# Designing a minibinder for an Actinomadura anti-sigma factor antagonist

The target is an anti-sigma factor antagonist from Actinomadura.

Target sequence: MRPTPSVLRVYRADDCDIVSFPAEVDLLNDQKIRTQLLWLLNTNPRAVILDLSGTRFCAACGVDAIFRACIRAKALGIRVGLLSPNGGPVSRIIQVTGLNRAIPTTTDRSEALSAVHTTT

Starting binder sequence: SELVRQQRALFRRMKRALDEAVAEARRRGLSQAQIDRLRKSYRIRKGLLARRVGEPYDYDEALEIFEAHLAHILRQ

This is the structural model for those sequences.
């Protein structure tokens, strides 16, 4: 048996899968992140929140992984929200790359949950 | 346009920062894997920012974030 440690932690709240990203996202772990995001989306959840509130560093590869996951989620009819850190370098890369324009983005968990719970 | 010209200037500055980081990695005898990560970081970041061609954003801050990431790779 060869267990592979999970990089993303996933839990449910309010009928939504919340995906906690690690403190650092870079080329050393981005392939595991991409694989786990693909597997999660393939379970066809109703909504996903990508939680970067505990992330202190996010390289461009992590932003790219999130963009690609959002494209796939839209194709599958899955609602996606982004929970950003409140300030700091990760918040700045989200803004500079325009990720916050592609995905509903907030710094407040309850607001993130509301954004993905739109009525029909 | 002025915004396209500003982004081209940003990409030239990013390339110069990459070349300096690669040269530094070679002087320190760092691994080929670290050098490959420096180059891949440039390619991905440039691709993400290219989606914003013609848009206003903080080009100096984009460069600072990229430089900080190169420094992060050099320390790995």
């Amino acid at each position: 048996m060869r267990p592979t440690p999970s990089v993303l932690r996933v839990y449910r709240a309010d009928d939504c899968d919340i995906v906690s990203f690690p403190a650092e996202v870079d080329l050393l772990n981005d392939q595991k992140i991409r694989t786990q995001l693909l597997w999660l989306l393939n379970t066809n959840p109703r909504a996903v929140i990508l939680d970067l509130s505990g992330t202190r560093f996010c390289a461009a590869c992590g932003v790219d992984a999130i963009f690609r996951a959002c494209i796939r989620a839209k194709a599958l009819g899955i609602r996606v929200g982004l929970l950003s850190p409140n300030g700091g370098p990760v918040s700045r890369i989200i803004q500079v790359t325009g990720l916050n324009r592609a995905i509903p983005t907030t710094t407040d968990r309850s607001e993130a949950l509301s954004a993905v719970h739109t009525t029909t | 346009s002025e915004l396209v010209r500003q982004q081209r200037a940003l990409f030239r500055r990013m390339k110069r920062a990459l070349d300096e980081a690669v040269a530094e990695a070679r002087r320190r005898g760092l691994s080929q894997a670290q050098i490959d990560r420096l180059r891949k970081s440039y390619r991905i970041r440039k691709g993400l920012l290219a989606r914003r061609v013609g848009e206003p954003y903080d080009y100096d801050e984009a460069l600072e974030i990229f430089e900080a990431h190169l420094a992060h790779i050099l320390r790995q």

All structures and changes in binding described here are computed, not measured.

## The middle of the binder's second helix

Problem: How does the Gly47→Arg substitution alter the binder's predicted interaction with the target?

Solution: It enhances it. Glycine makes no steady contact, whereas arginine forms a salt bridge with the target's Asp64, despite the like charge of nearby target Arg68. Arginine also suits a helix better, so either property could contribute. This variant becomes the incumbent, the design to beat.

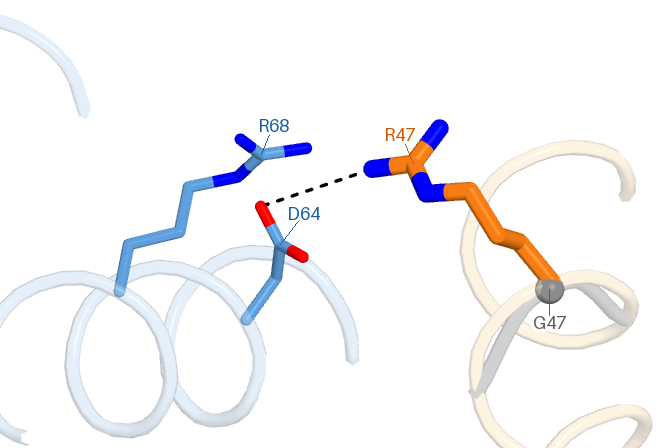
Gly47→Arg beside Asp64 and Arg68, with the old side chain gray, the new one orange and target residues blue. These views use one predicted model apiece and draw its polar contacts as dashes; some don't hold up in repeat predictions, and the text doesn't count them.

Problem: Is the effect of Arg47→Ser on predicted affinity positive, negative or null?

Solution: Negative. Serine loses the bridge to target Asp64 and finds no lasting partner. Like glycine, it is small and a poor helix former, which may matter. Arg47 stays.

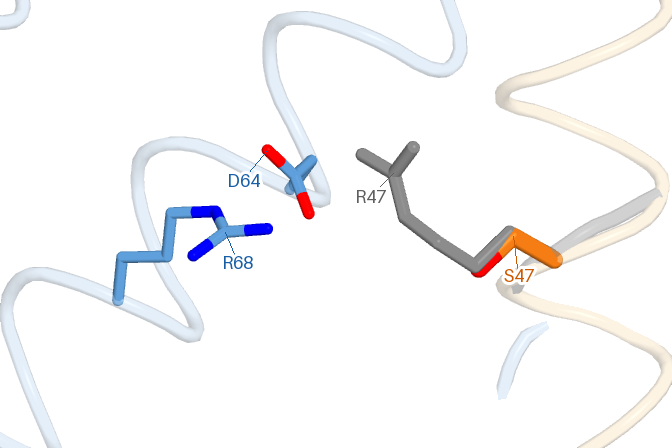
Arg47→Ser beside target Asp64 and Arg68.

Problem: Does Arg47→Met + Leu48→Met + Gln76→Asp help or hurt predicted binding?

Solution: It hurts badly, and no reliable bound structure emerges. In the incumbent, Arg47 pairs with target Asp64, Leu48 rests against target Ala60, Val63, Asp64 and Phe67, and the terminal Gln76 hydrogen-bonds to target Asp26. No single substitution can be blamed, and none is kept.

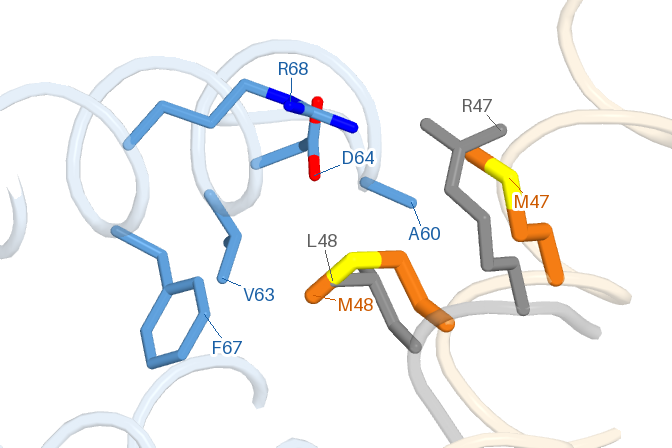
Leu48→Met and Arg47→Met with target Ala60, Val63, Asp64, Phe67 and Arg68.

## The third helix and the target's loops

Problem: How should the His72→Arg variant rank against the incumbent in predicted binding?

Solution: Above it. Histidine hydrogen-bonds to target Asp26 and leans on target Phe57. Arginine keeps the Phe57 contact and forms salt bridges with both Asp26 and target Glu24, a plausible fit for this acidic patch. Arg72 is carried forward.

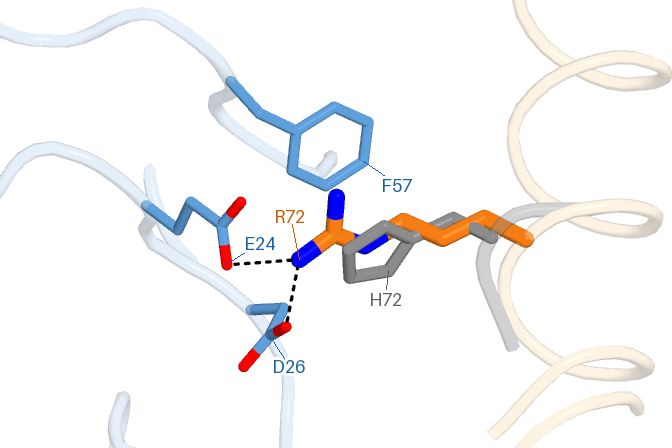
His72→Arg with target Glu24, Asp26 and Phe57.

Problem: Is His69→Glu predicted to make the binder stickier toward the target?

Solution: Yes, likely stickier. Both residues lie against target Phe57 and Ala59, but glutamate also accepts a hydrogen bond from the backbone of target Ala60. That residue begins a helix, where exposed backbone NH groups welcome an acceptor, probably explaining the gain. Glu69 joins the incumbent.

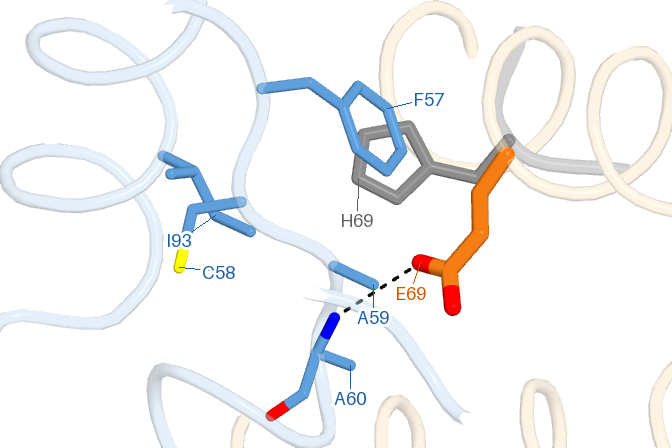
His69→Glu with target Phe57, Ala59 and Ala60.

## Around the target's Ala60 and Val96

Problem: Would Ile44→Ala hurt the binder's modelled grip on the target?

Solution: Yes, it would weaken it. From the second helix, isoleucine covers target Ala60, Cys61 and Asp64, while alanine reaches only Ala60. A methyl group seems too small to fill this space, and Ile44 remains.

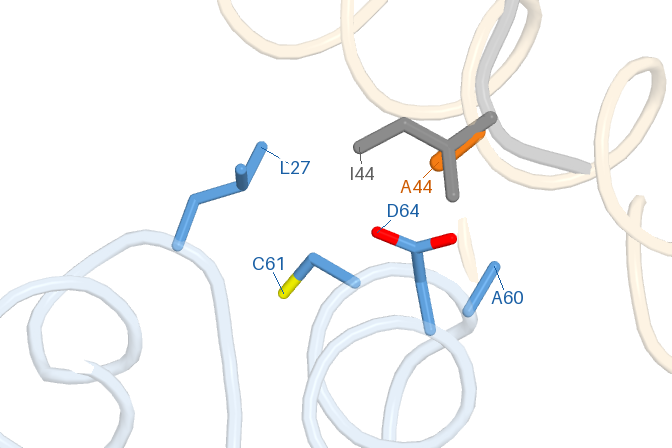
Ile44→Ala with target Ala60, Cys61 and Asp64.

Problem: How does Glu61→Gly, in the third helix, alter the predicted interaction?

Solution: It leaves it essentially unaltered. Glutamate touches target Arg92 and Val96 and forms a salt bridge with Arg92, which glycine only grazes. These contacts apparently contribute little. The incumbent keeps Glu61.

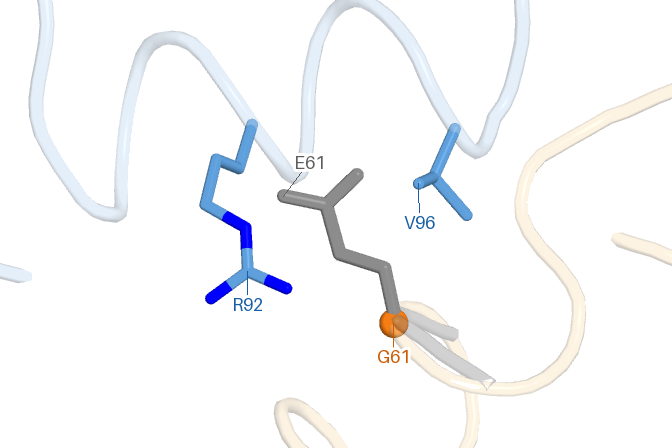
Glu61→Gly with target Arg92 and Val96.

Problem: What effect does Glu69→Leu have on predicted affinity?

Solution: A strongly negative one, with no trustworthy placement of the binder. Leucine's side chain cannot accept the hydrogen bond from target Ala60 and might leave that backbone group buried without a partner. Glu69 stays.

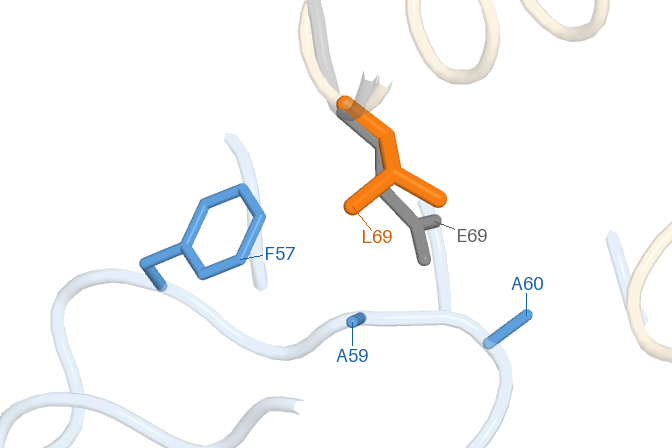
Glu69→Leu, laid onto the earlier design's pose, with target Phe57, Ala59 and Ala60.

Problem: Does Arg47→Gln help or hurt predicted binding?

Solution: Neither. The salt bridge to target Asp64 disappears and glutamine makes no steady contact, so the bridge looks dispensable. Arginine and glutamine are both longer and more helix-friendly than glycine and serine, which may better explain the pattern. Arg47 is retained.

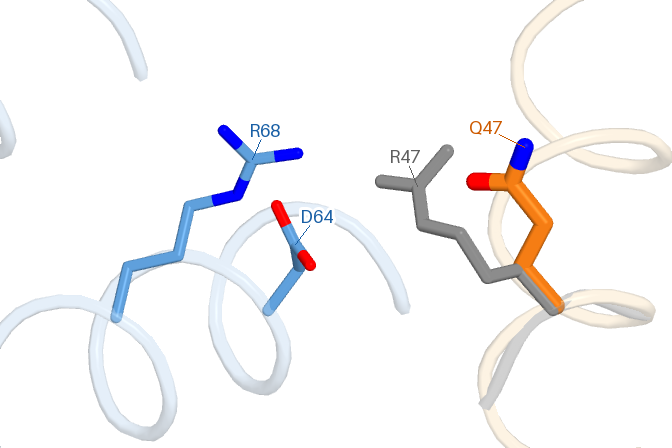
Arg47→Gln beside target Asp64 and Arg68.

Problem: Where should the Leu48→Phe variant rank in predicted binding?

Solution: Far below the incumbent. Phenylalanine still meets target Val63, Asp64 and Phe67 but loses leucine's contact with Ala60. Binder Arg37 also parts from target Leu28, and binder Arg52 from target Thr97, suggesting that the bulky ring unseats the second helix. Leu48 stays.

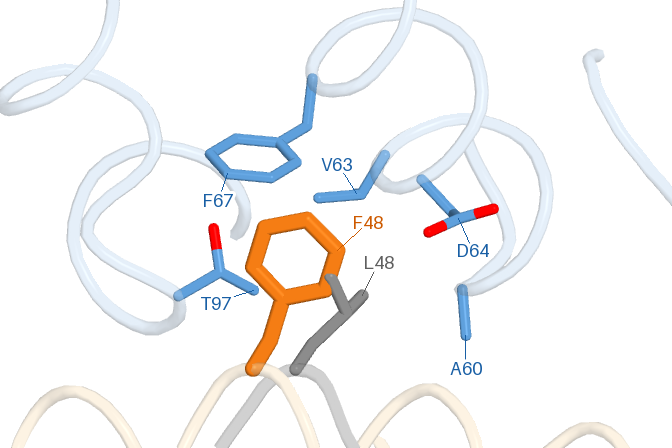
Leu48→Phe with target Ala60, Val63, Asp64, Phe67 and Thr97.

## Across the second and third helices

Problem: Is Arg37→His + Arg47→Leu + Glu69→Pro expected to make the binder stickier?

Solution: No, likely far less sticky, and its position on the target is uncertain. The substitutions replace Arg37, which lies on target Leu27 and Leu28, along with the partners of target Asp64 and the Ala60 backbone. Proline within a helix is a natural suspect, but its effect is not isolated. All three are dropped.

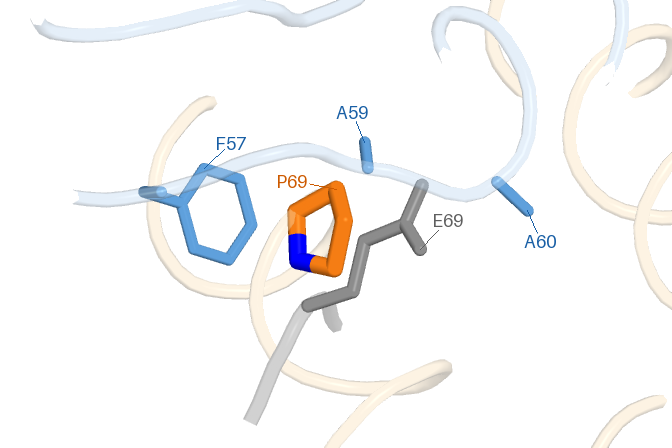
Glu69→Pro with target Phe57, Ala59 and Ala60.

Problem: Would Arg72→Ile hurt the binder's predicted grip?

Solution: Yes, it would weaken it greatly. Isoleucine still touches target Phe57 but gives up the salt bridges to Glu24 and Asp26. Nonpolar packing alone seems inadequate beside these carboxylates. Arg72 remains.

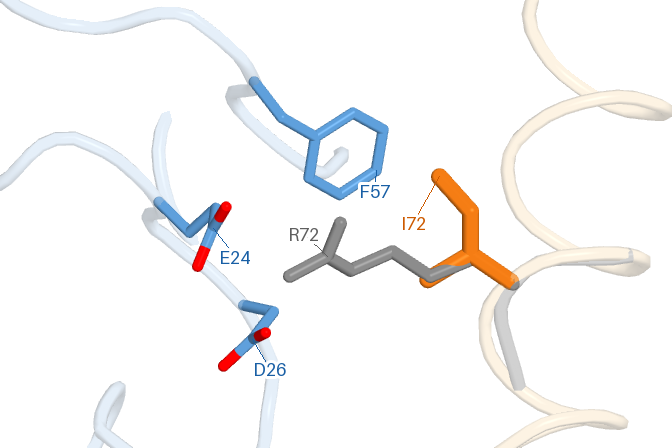
Arg72→Ile with target Glu24, Asp26 and Phe57.

Problem: How does Glu61→Met alter the modelled interaction?

Solution: It leaves it about the same. Methionine keeps the packing against target Arg92 and Val96 without the salt bridge, while binder Tyr57 replaces binder Ile65 against Val96. As with glycine, the position appears tolerant. Glu61 stays.

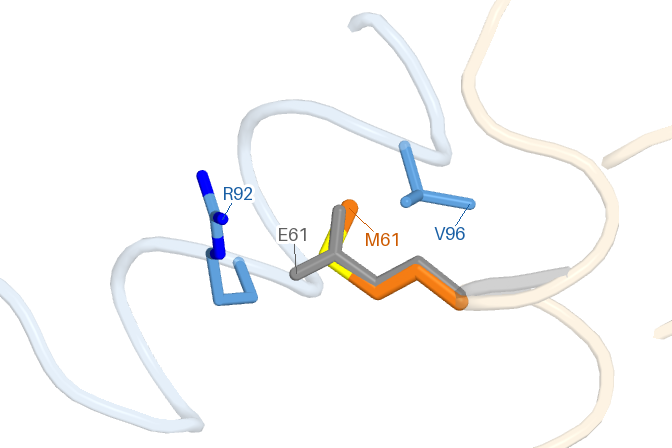
Glu61→Met with target Arg92 and Val96.

Problem: Is the predicted effect of Val22→Ile + Arg43→Glu + Arg45→Leu on affinity positive, negative or null?

Solution: Positive. Position 22, in the first helix, and position 43, in the second, make no steady target contact before or after. Leu45 touches target Ala60 as arginine did, and binder Glu69 shifts its packing from target Phe57 to Ala60. These contacts do not clearly explain the gain, and no one substitution can take the credit. All three enter the incumbent.

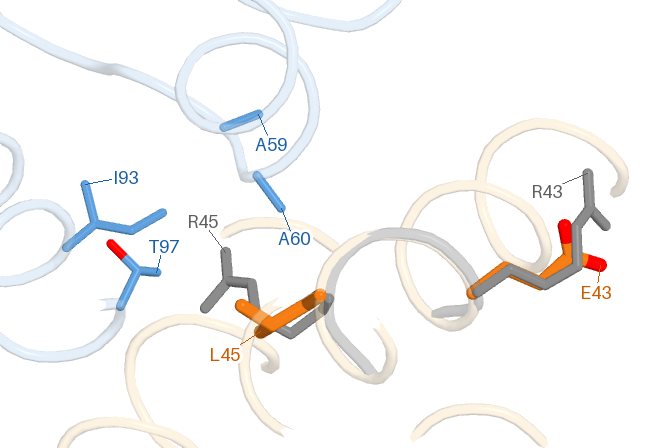
Arg45→Leu and Arg43→Glu with target Ala59, Ala60, Ile93 and Thr97.

Problem: Does Ile44→Val help or hurt predicted binding?

Solution: Neither. Valine loses target Cys61 but holds Ala60 and Asp64. Unlike alanine, it apparently has enough branched, nonpolar bulk for this spot. Ile44 is retained.

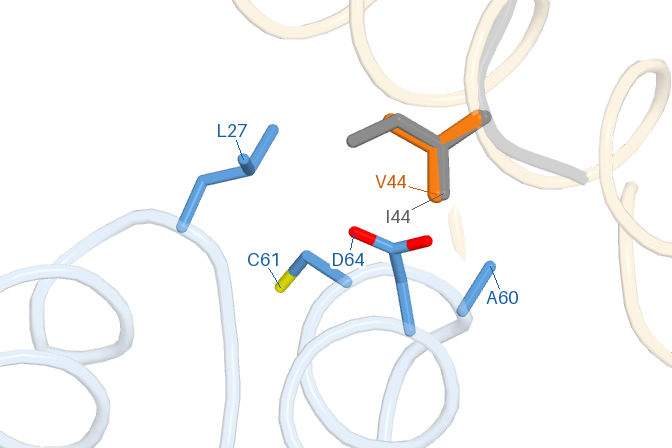
Ile44→Val with target Ala60, Cys61 and Asp64.

Problem: How should the Glu69→Gln variant rank in predicted binding?

Solution: Level with the incumbent. Glutamine no longer packs against target Ala60 but keeps the hydrogen bond to its backbone and the contact with Ala59. Taken with histidine and leucine, this suggests that a well-placed acceptor matters more than charge. Glu69 stays.

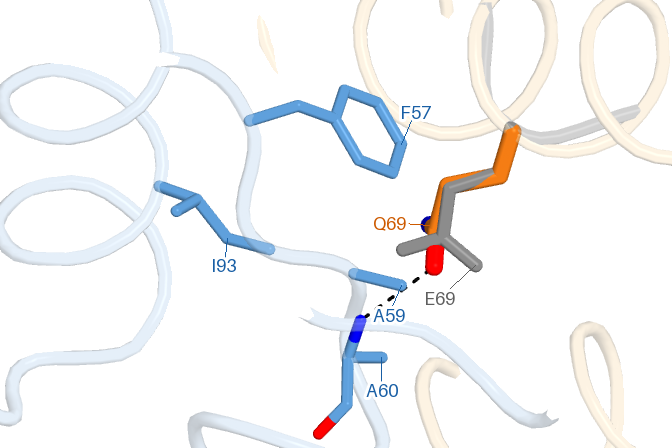
Glu69→Gln with target Phe57, Ala59 and Ala60.

Problem: Is Arg72→Asn predicted to make the binder stickier?

Solution: No, likely unchanged. Asparagine trades the salt bridges for a hydrogen bond to target Asp26 and still touches Phe57, while binder Arg51 leaves target Phe67. A polar partner for Asp26 may therefore matter more than positive charge. Histidine made the same contacts as asparagine, however, so they do not explain why arginine outranked it. Arg72 is kept.

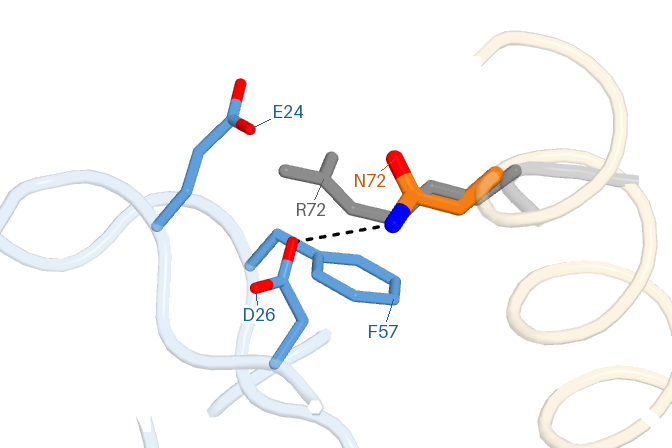
Arg72→Asn with target Glu24, Asp26 and Phe57.

## The whole interface

The best design carries Val22→Ile + Arg43→Glu + Arg45→Leu + Gly47→Arg + His69→Glu + His72→Arg. It is predicted to bind far better than the starting design, with a confidently modelled interface.

Final binder sequence: SELVRQQRALFRRMKRALDEAIAEARRRGLSQAQIDRLRKSYEILKRLLARRVGEPYDYDEALEIFEAELARILRQ

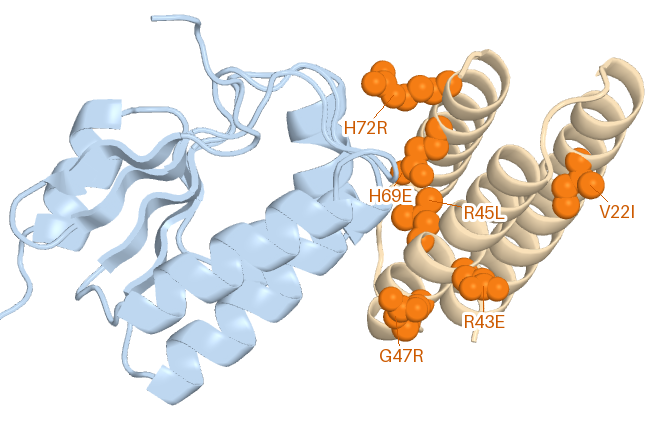
The final complex, with the target pale blue, the binder pale orange and side chains that differ from the start as orange spheres.

The predictions favor nonpolar side chains of the right size on the binder's second helix: leucine at 48, against target Ala60, Val63, Asp64 and Phe67, and isoleucine or valine at 44. Position 47 does best with a long, helix-friendly residue such as arginine or glutamine.

On the third helix, they favor glutamate or glutamine at 69, to accept a hydrogen bond from the target's Ala60 backbone, and arginine or asparagine at 72, to engage target Asp26 beside Phe57. Binder position 61 is permissive. Binder Arg52 and Glu55 also meet the target's Gln95 to Arg101 stretch, but their importance is untested.

The choices to avoid, on these predictions, are alanine at 44, glycine or serine at 47, phenylalanine at 48, and purely nonpolar side chains at 69 or 72.